Interviewer: The target is a phasin family protein from Sphingobium: MTYPFDQLGALTKANSDLSIRLAEIARHGAQGGMQSAAAIVNTLGEVATPEFSPEKKVAALSEKGANILRDAEKVREQMIADTRAALQTWQEAWSAAAVLPVGTGATDAFRGLMRMWRGVASGGEK

The starting design is a 94-residue minibinder: SKVSKKQLETVIKSSDFIISILKSMVKADKNSKKAAAKLKGLLKEHLIMNIAFYKALYEALKKEAEEEGDEEAKELAKLLKKAIKKLKKDLKKV

Folding the sequences together gives this model.
Amino acid sequence: MTYPFDQLGALTKANSDLSIRLAEIARHGAQGGMQSAAAIVNTLGEVATPEFSPEKKVAALSEKGANILRDAEKVREQMIADTRAALQTWQEAWSAAAVLPVGTGATDAFRGLMRMWRGVASGGEK
Amino acid sequence: SKVSKKQLETVIKSSDFIISILKSMVKADKNSKKAAAKLKGLLKEHLIMNIAFYKALYEALKKEAEEEGDEEAKELAKLLKKAIKKLKKDLKKV
């Protein structure tokens, strides 16, 4: 049984897949920032009209500002959820690929460490 | 059952790259301390997992080096020990 021909390749692939996903998540977060900036500029342009009373300008800024903040928070929440899912997929791939040759004590120790780590980090697998 | 040094270096370098991306994501949103804290938590979890995986590989390579007098396995174990030390330093900084 030849240990390394599949294992290091699989670990490298899992890292490549994670890198691609993290870059995509970061790009979507940057797009959300650009959308929020565009919304701010548009709001300032809308309330700059001389037809708006000071009271109407304040009300529009308050309402549109709240919408912009809510949308920005949704983007942040999605980014965090997507990052967590990508890291979980990576962990599963590394756990599967990091199996060592049969007969070494390291395989059993590694599986034991992973069970303990999952209990600490994710709250509940043995 | 021999591990290529080039393959292991690729694993280590790609892991370092992932950590750098996560660090950049933590820094990217100055407007939300909640989001930065959650991403720091995810970075910390990933570092802990990487350290656990590297320690298991290190122990396997160390055992192979001792049992067979394998100079390549000994060299690879040294690479992993250095990588583990670096990851532990990063973890302290999170």
């Amino acid at each position: 049984m030849t240990y390394p021909f599949d294992q290091l390749g699989a670990l490298t692939k899992a890292n490549s897949d994670l890198s691609i996903r993290l870059a995509e998540i970061a790009r979507h977060g940057a797009q959300g920032g650009m959308q929020s900036a565009a919304a701010i500029v548009n709001t300032l342009g809308e309330v700059a009209t001389p037809e708006f009373s000071p009271e109407k300008k304040v009300a529009a800024l308050s309402e549109k500002g709240a919408n912009i903040l809510r949308d920005a928070e949704k983007v942040r929440e999605q980014m965090i959820a997507d990052t967590r899912a990508a890291l979980q997929t990576w962990q599963e791939a590394w756990s599967a690929a990091a199996v060592l040759p049969v007969g070494t004590g390291a395989t059993d120790a590694f599986r034991g460490l992973m069970r303990m780590w999952r209990g600490v980090a994710s709250g509940g697998e043995k | 059952s021999k591990v290529s040094k080039k393959q292991l270096e690729t694993v280590i370098k790609s892991s370092d790259f992932i950590i750098s991306i996560l660090k950049s994501m933590v820094k990217a949103d100055k407007n939300s301390k909640k989001a930065a804290a959650k991403l720091k938590g995810l970075l910390k979890e990933h570092l802990i997992m990487n350290i656990a995986f590297y320690k298991a590989l290190y122990e396997a390579l160390k055992k192979e080096a001792e049992e067979e007098g394998d100079e390549e396995a000994k060299e690879l174990a040294k690479l992993l020990k250095k990588a583990i030390k670096k990851l532990k330093k990063d973890l302290k900084k999170v």

How does it sit?

Designer: All structures and binding effects here are computed, not measured. The binder's first helix lies along target Leu8, Asn15, Leu18, Ser19 and Leu22. Its second follows target Arg76, Ile80, Thr83 and Leu87 to an aromatic patch of Trp90, Trp94 and Trp117.

Interviewer: Binder Val11 and Ser14 hydrogen-bond to target Asn15, the valine through its backbone. Val11 also touches target Trp94, while binder Ala35 meets Arg76 and binder Ala60 grazes Ala106. Is Val11Ser+Ser14Thr+Ala35Phe+Ala60Met expected to increase affinity?

Designer: No, a large decrease is expected. Ser11 adds a hydrogen bond to target Asn15 but leaves Trp94, Thr14 loses its hydrogen bond, and the binder shifts. Phe35 reaches target Met79 and Ile80, apparently without compensating. No single mutation can be blamed.

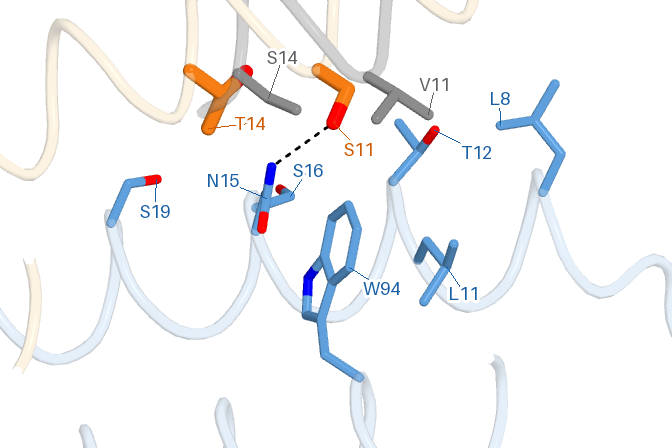
Val11Ser+Ser14Thr near target Asn15 and Trp94, with old side chains gray, new ones orange and target residues blue. Throughout, dashed lines are the polar contacts of just the one model drawn; the discussion ignores those that don't recur across predictions.

Interviewer: Binder His46, in the second helix, rests against target Leu87 and Trp90. Should His46Phe be considered a gain-of-binding variant?

Designer: No, it loses much of its predicted binding, and the binder cannot be placed reliably. Histidine's smaller size or polar nitrogens may matter, even beside hydrophobic residues.

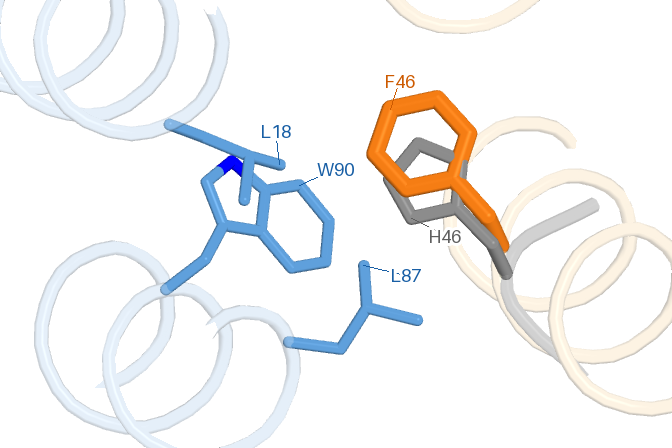
His46Phe beside target Leu18, Leu87 and Trp90.

Interviewer: Binder Ser14 hydrogen-bonds to target Asn15. Is binding lost with Ser14Gln?

Designer: No, a gain is predicted. Gln14 still touches target Asn15 and now hydrogen-bonds to the backbone of Thr12, probably thanks to its longer reach. This variant becomes the parent sequence.

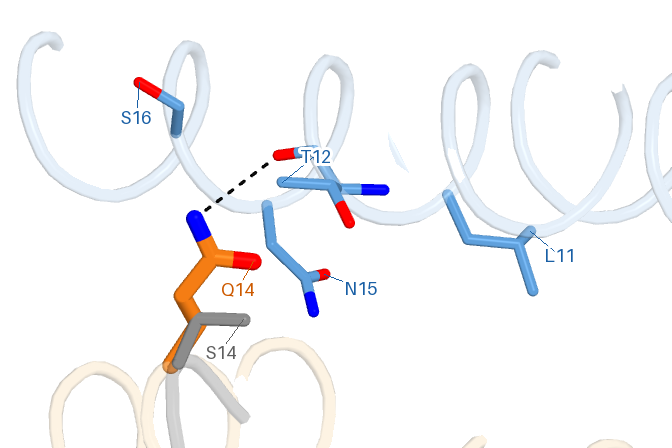
Ser14Gln with target Thr12, Asn15 and Ser16.

Interviewer: Binder Ile18 sits against target Asn15, Leu18 and Ser19, and binder Leu42 against Thr83 and Arg84. The binder's Ile48 and Ala56 make little contact. Does Ile18Arg+Leu42Phe+Ile48Leu+Ala56Lys make it stickier?

Designer: No, it is modelled as less sticky. Arg18 and Phe42 touch more of the target, but the binder shifts and its Val11 and Gln14 lose their hydrogen bonds. The added bulk may displace the first helix.

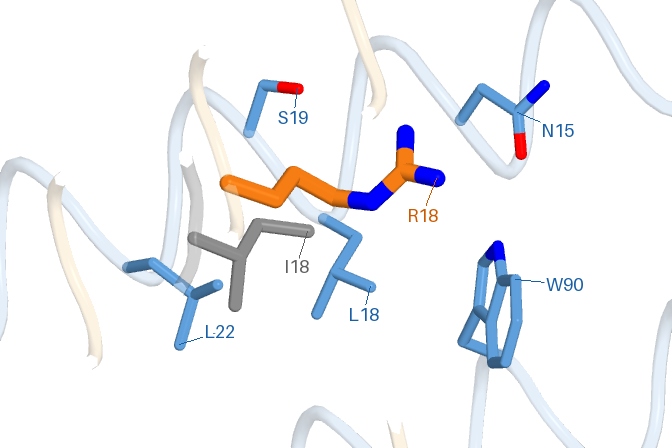
Ile18Arg among target Asn15, Leu18, Ser19 and Leu22.

Interviewer: Binder Lys38 leans on target Ile80. Is Lys38Gln likely to hurt the interaction?

Designer: No, the predicted interaction stays about the same. Gln38 keeps that contact, suggesting the positive charge is dispensable. The parent sequence retains lysine.

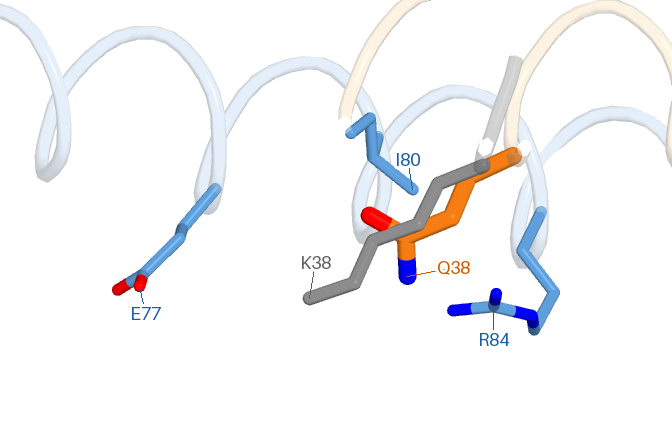
Lys38Gln near target Glu77, Ile80 and Arg84.

Interviewer: Binder Asn50 touches target Trp90. Is Asn50Thr expected to increase affinity?

Designer: No, little change is expected, and it is not kept. Threonine only brushes the ring, so close contact here may contribute little.

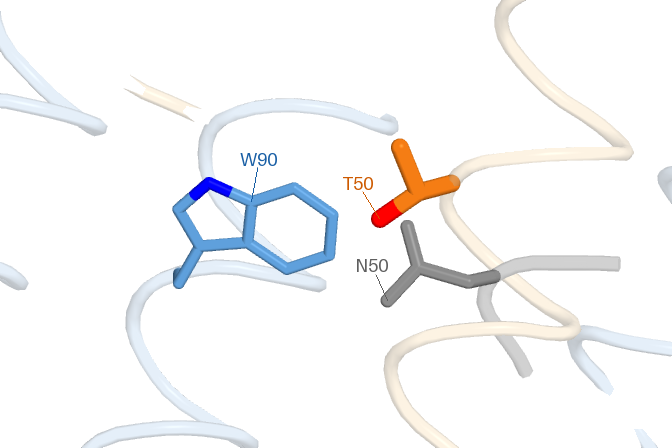
Asn50Thr beside target Trp90.

Interviewer: Binder Lys63 just reaches target Gly105. Should Lys63Glu count as a gain-of-binding variant?

Designer: No, its computed effect is neutral, so lysine stays. Glu63 settles against target Gly105 and hydrogen-bonds to the backbone of Ala106, but that bond may only repay the cost of shedding water.

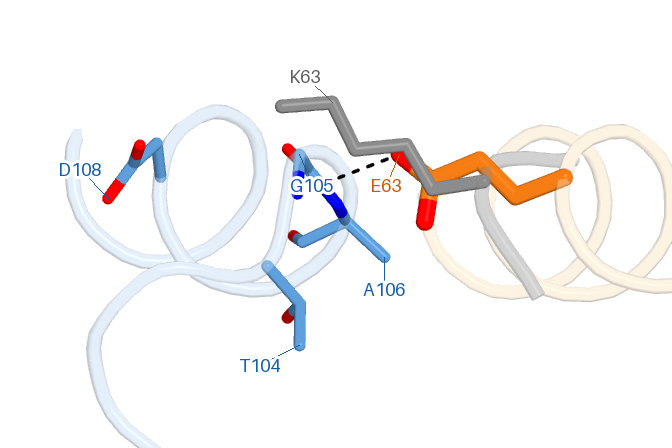
Lys63Glu with target Gly105 and Ala106.

Interviewer: Binder Leu22, in the first helix, meets the target's own Leu22. Is binding lost with Leu22Tyr?

Designer: Yes, predicted binding declines. Tyrosine keeps the same partner, but binder Met25 loses contact with target Met79. The larger, more polar ring may disturb the neighboring packing.

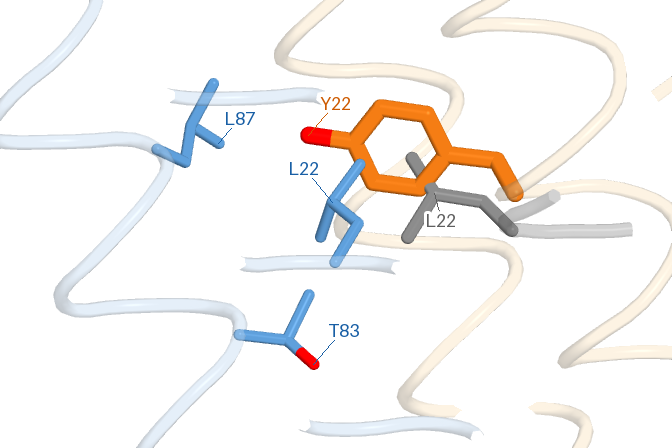
Leu22Tyr near target Leu22, Thr83 and Leu87.

Interviewer: Binder Val3, Gln7 and Lys38 touch target Phe5, Leu8 and Ile80, respectively, while binder Ile48 has no lasting partner. Does Val3Arg+Gln7Ile+Lys38Glu+Ile48Val make the binder stickier?

Designer: No, it is modelled as about equally sticky and is not carried forward. Glu38 forms a salt bridge with target Arg84, while the binder shifts and its positions 3 and 7 largely disengage. Gains and losses may cancel.

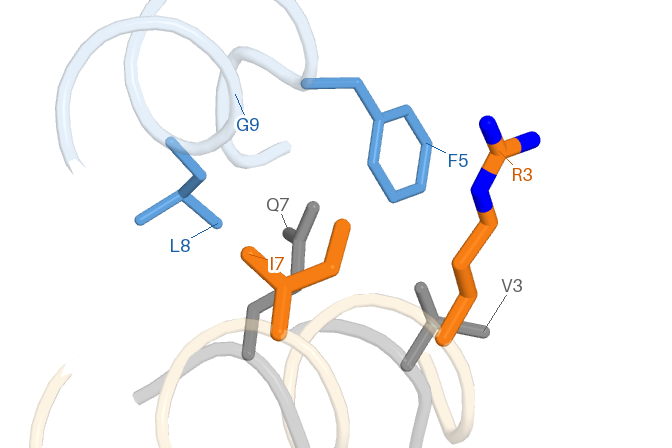
Val3Arg+Gln7Ile near target Phe5, Leu8 and Gly9.

Interviewer: Binder Leu22 contacts target Leu22, and binder Ala35 skims Arg76 and Ile80. The binder's Ala56 makes only glancing contact, and its Glu67 nothing steady. Is Leu22Ala+Ala35Asp+Ala56Met+Glu67Asn likely to hurt?

Designer: Yes, it is predicted to hurt badly, leaving no dependable binding arrangement. Removing leucine's hydrophobic bulk is a plausible cause, but these mutations cannot be separated.

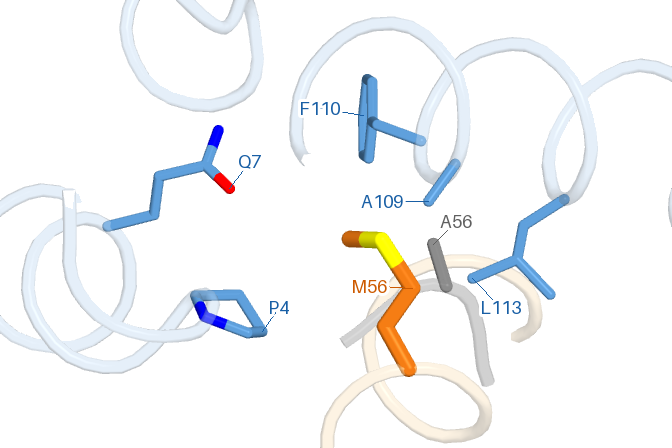
Ala56Met with target Ala109, Phe110 and Leu113.

Interviewer: Binder Ile18 lies over target Asn15, Leu18 and Ser19. Binder Ile21 meets target Leu22, binder Leu42 meets Thr83 and Arg84, and binder Tyr54 meets Trp94. Is Ile18Val+Ile21Leu+Leu42Met+Tyr54Ala expected to increase affinity?

Designer: No, a large decrease is expected. Leu21 and Met42 broaden their contacts, but Val18 loses target Asn15 and Ala54 loses Trp94. Missing aromatic packing could explain it, as could a poorer fit at position 18.

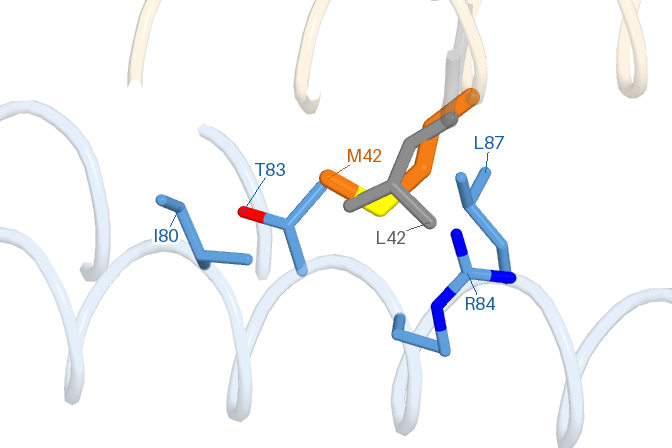
Leu42Met among target Ile80, Thr83, Arg84 and Leu87.

Interviewer: Take binder Ile18 alone, against target Asn15, Leu18 and Ser19. Should Ile18Leu be considered a gain-of-binding variant?

Designer: No, predicted binding falls sharply. Leucine touches the same residues, and binder Gln14 gains a hydrogen bond to target Asn15, but binder Val11 loses its own and binder Gln7 leaves target Leu8. Those changes hardly explain so large a drop; isoleucine's branching close to the backbone may matter.

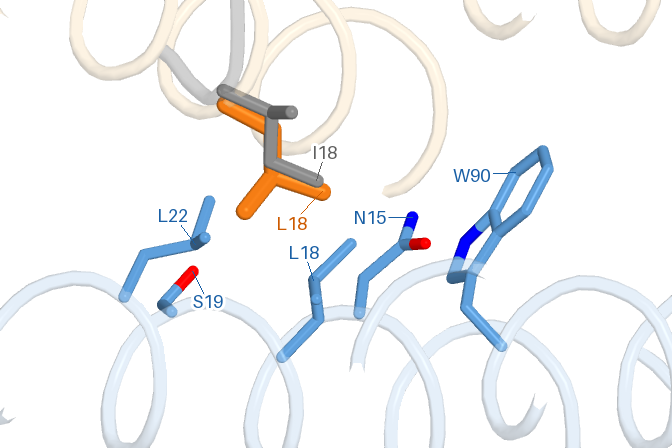
Ile18Leu against target Asn15, Leu18 and Ser19.

Interviewer: Binder Ile21 rests on target Leu22. Is binding lost with Ile21Tyr?

Designer: Yes, computed binding declines steeply. Tyr21 keeps target Leu22 and adds Ala26, so the contacts do not explain it. The ring may be too bulky between these helices.

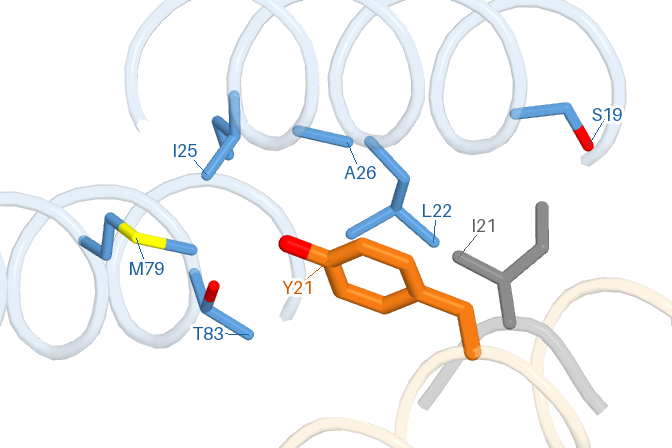
Ile21Tyr near target Leu22, Ile25 and Ala26.

Interviewer: Binder Ser4 touches target Phe5, and binder Phe53 spans Trp90, Trp94, Ser95 and Ala98. The binder's Val26 and Leu61 have no stable target contacts. Does Ser4His+Val26Ile+Phe53Asn+Leu61Phe make it stickier?

Designer: Yes, it is predicted to be stickier, and becomes the parent sequence. Phe61 covers target Pro4, Phe5 and Leu8, and His4 meets Phe5 and Leu8. Asn53 retains only target Trp94, while Ile26 stays off the interface. Covering the target's hydrophobic N-terminal patch may outweigh the lost packing, though no mutation earns the credit alone.

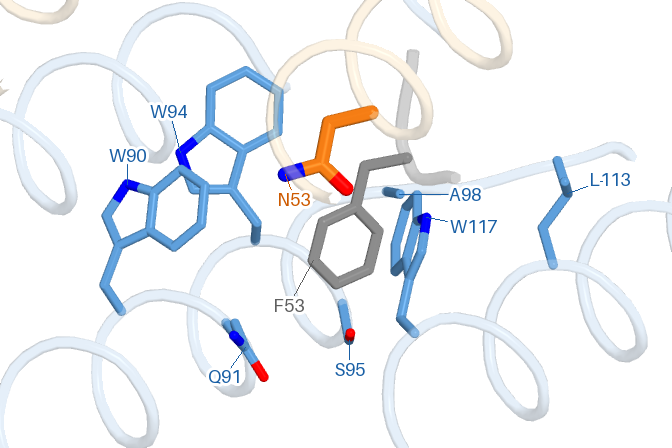
Phe53Asn with target Trp90, Trp94, Ser95 and Ala98.

Interviewer: Binder Met25 touches target Ala26 and Met79, and binder Asp29 grazes Arg76 and Met79. Binder Leu39 and Leu57 meet target Ile80 and Leu11, respectively. Is Met25Lys+Asp29Thr+Leu39Gly+Leu57Arg likely to hurt?

Designer: Yes, a weaker interaction is predicted. Lys25 hydrogen-bonds to target Thr83, and Arg57 to target Gln7 and the Trp94 backbone, but Thr29 and Gly39 lose touch. Partly burying charges may cost more than those bonds return, and glycine could loosen the second helix.

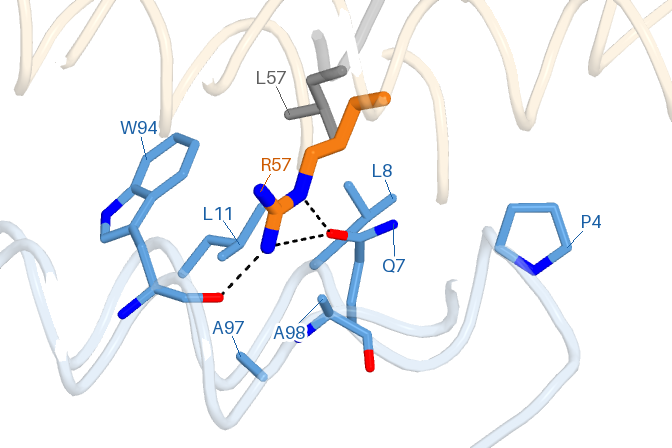
Leu57Arg among target Gln7, Leu11, Trp94 and Ala98.

Interviewer: Binder Asn50 still touches target Trp90 in this parent sequence. Is Asn50Thr expected to increase affinity here?

Designer: No, essentially no change is expected, so asparagine stays. Thr50 only skims target Trp90 and binder Met49 leaves it, suggesting some slack around this ring.

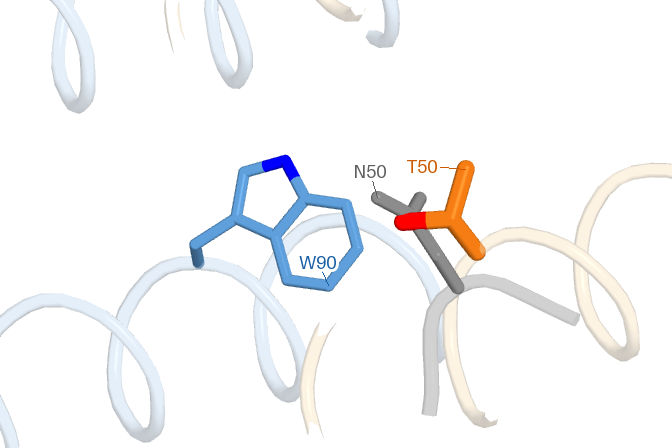
Asn50Thr next to target Trp90.

Interviewer: Which design comes out best?

Designer: The predictions favor the one carrying Ser4His+Ser14Gln+Val26Ile+Phe53Asn+Leu61Phe, which improves on the start and has a confidently modelled interface: SKVHKKQLETVIKQSDFIISILKSMIKADKNSKKAAAKLKGLLKEHLIMNIANYKALYEAFKKEAEEEGDEEAKELAKLLKKAIKKLKKDLKKV

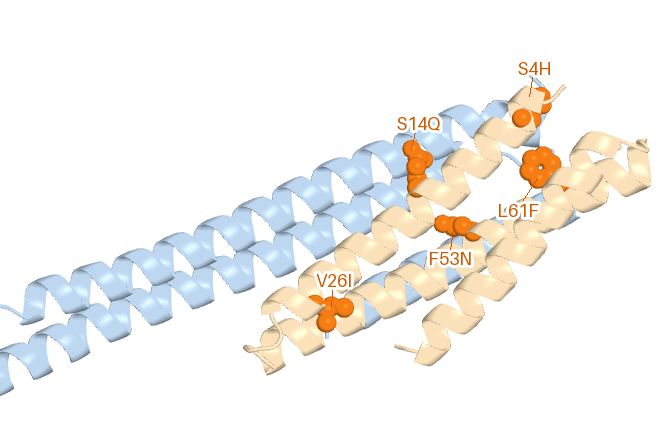
The final complex, with the target pale blue, the binder pale orange and side chains that differ from the start as orange spheres.

Interviewer: What does this target want from a binder?

Designer: The predictions favor two closely fitted, largely hydrophobic helices. On the binder's first, they favor Val11 against target Trp94, Gln14 reaching the backbone of target Thr12, and aliphatic Ile18, Ile21 and Leu22 along the target's Asn15 to Leu22 stretch.

On the second, they favor His46 against target Leu87 and Trp90. Combined mutations suggest, less firmly, keeping leucines at binder positions 39, 42 and 57, an aromatic Tyr54 against target Trp94, and His4 and Phe61 over target Phe5 and Leu8. Binder positions 38, 50 and 63 tolerate the polar replacements tried.

They disfavor leucine at binder position 18, tyrosine at 21 or 22, phenylalanine at 46, and probably charges in place of hydrophobic interface residues. Extra contacts alone do not ensure better predicted binding; side-chain shape appears to matter more.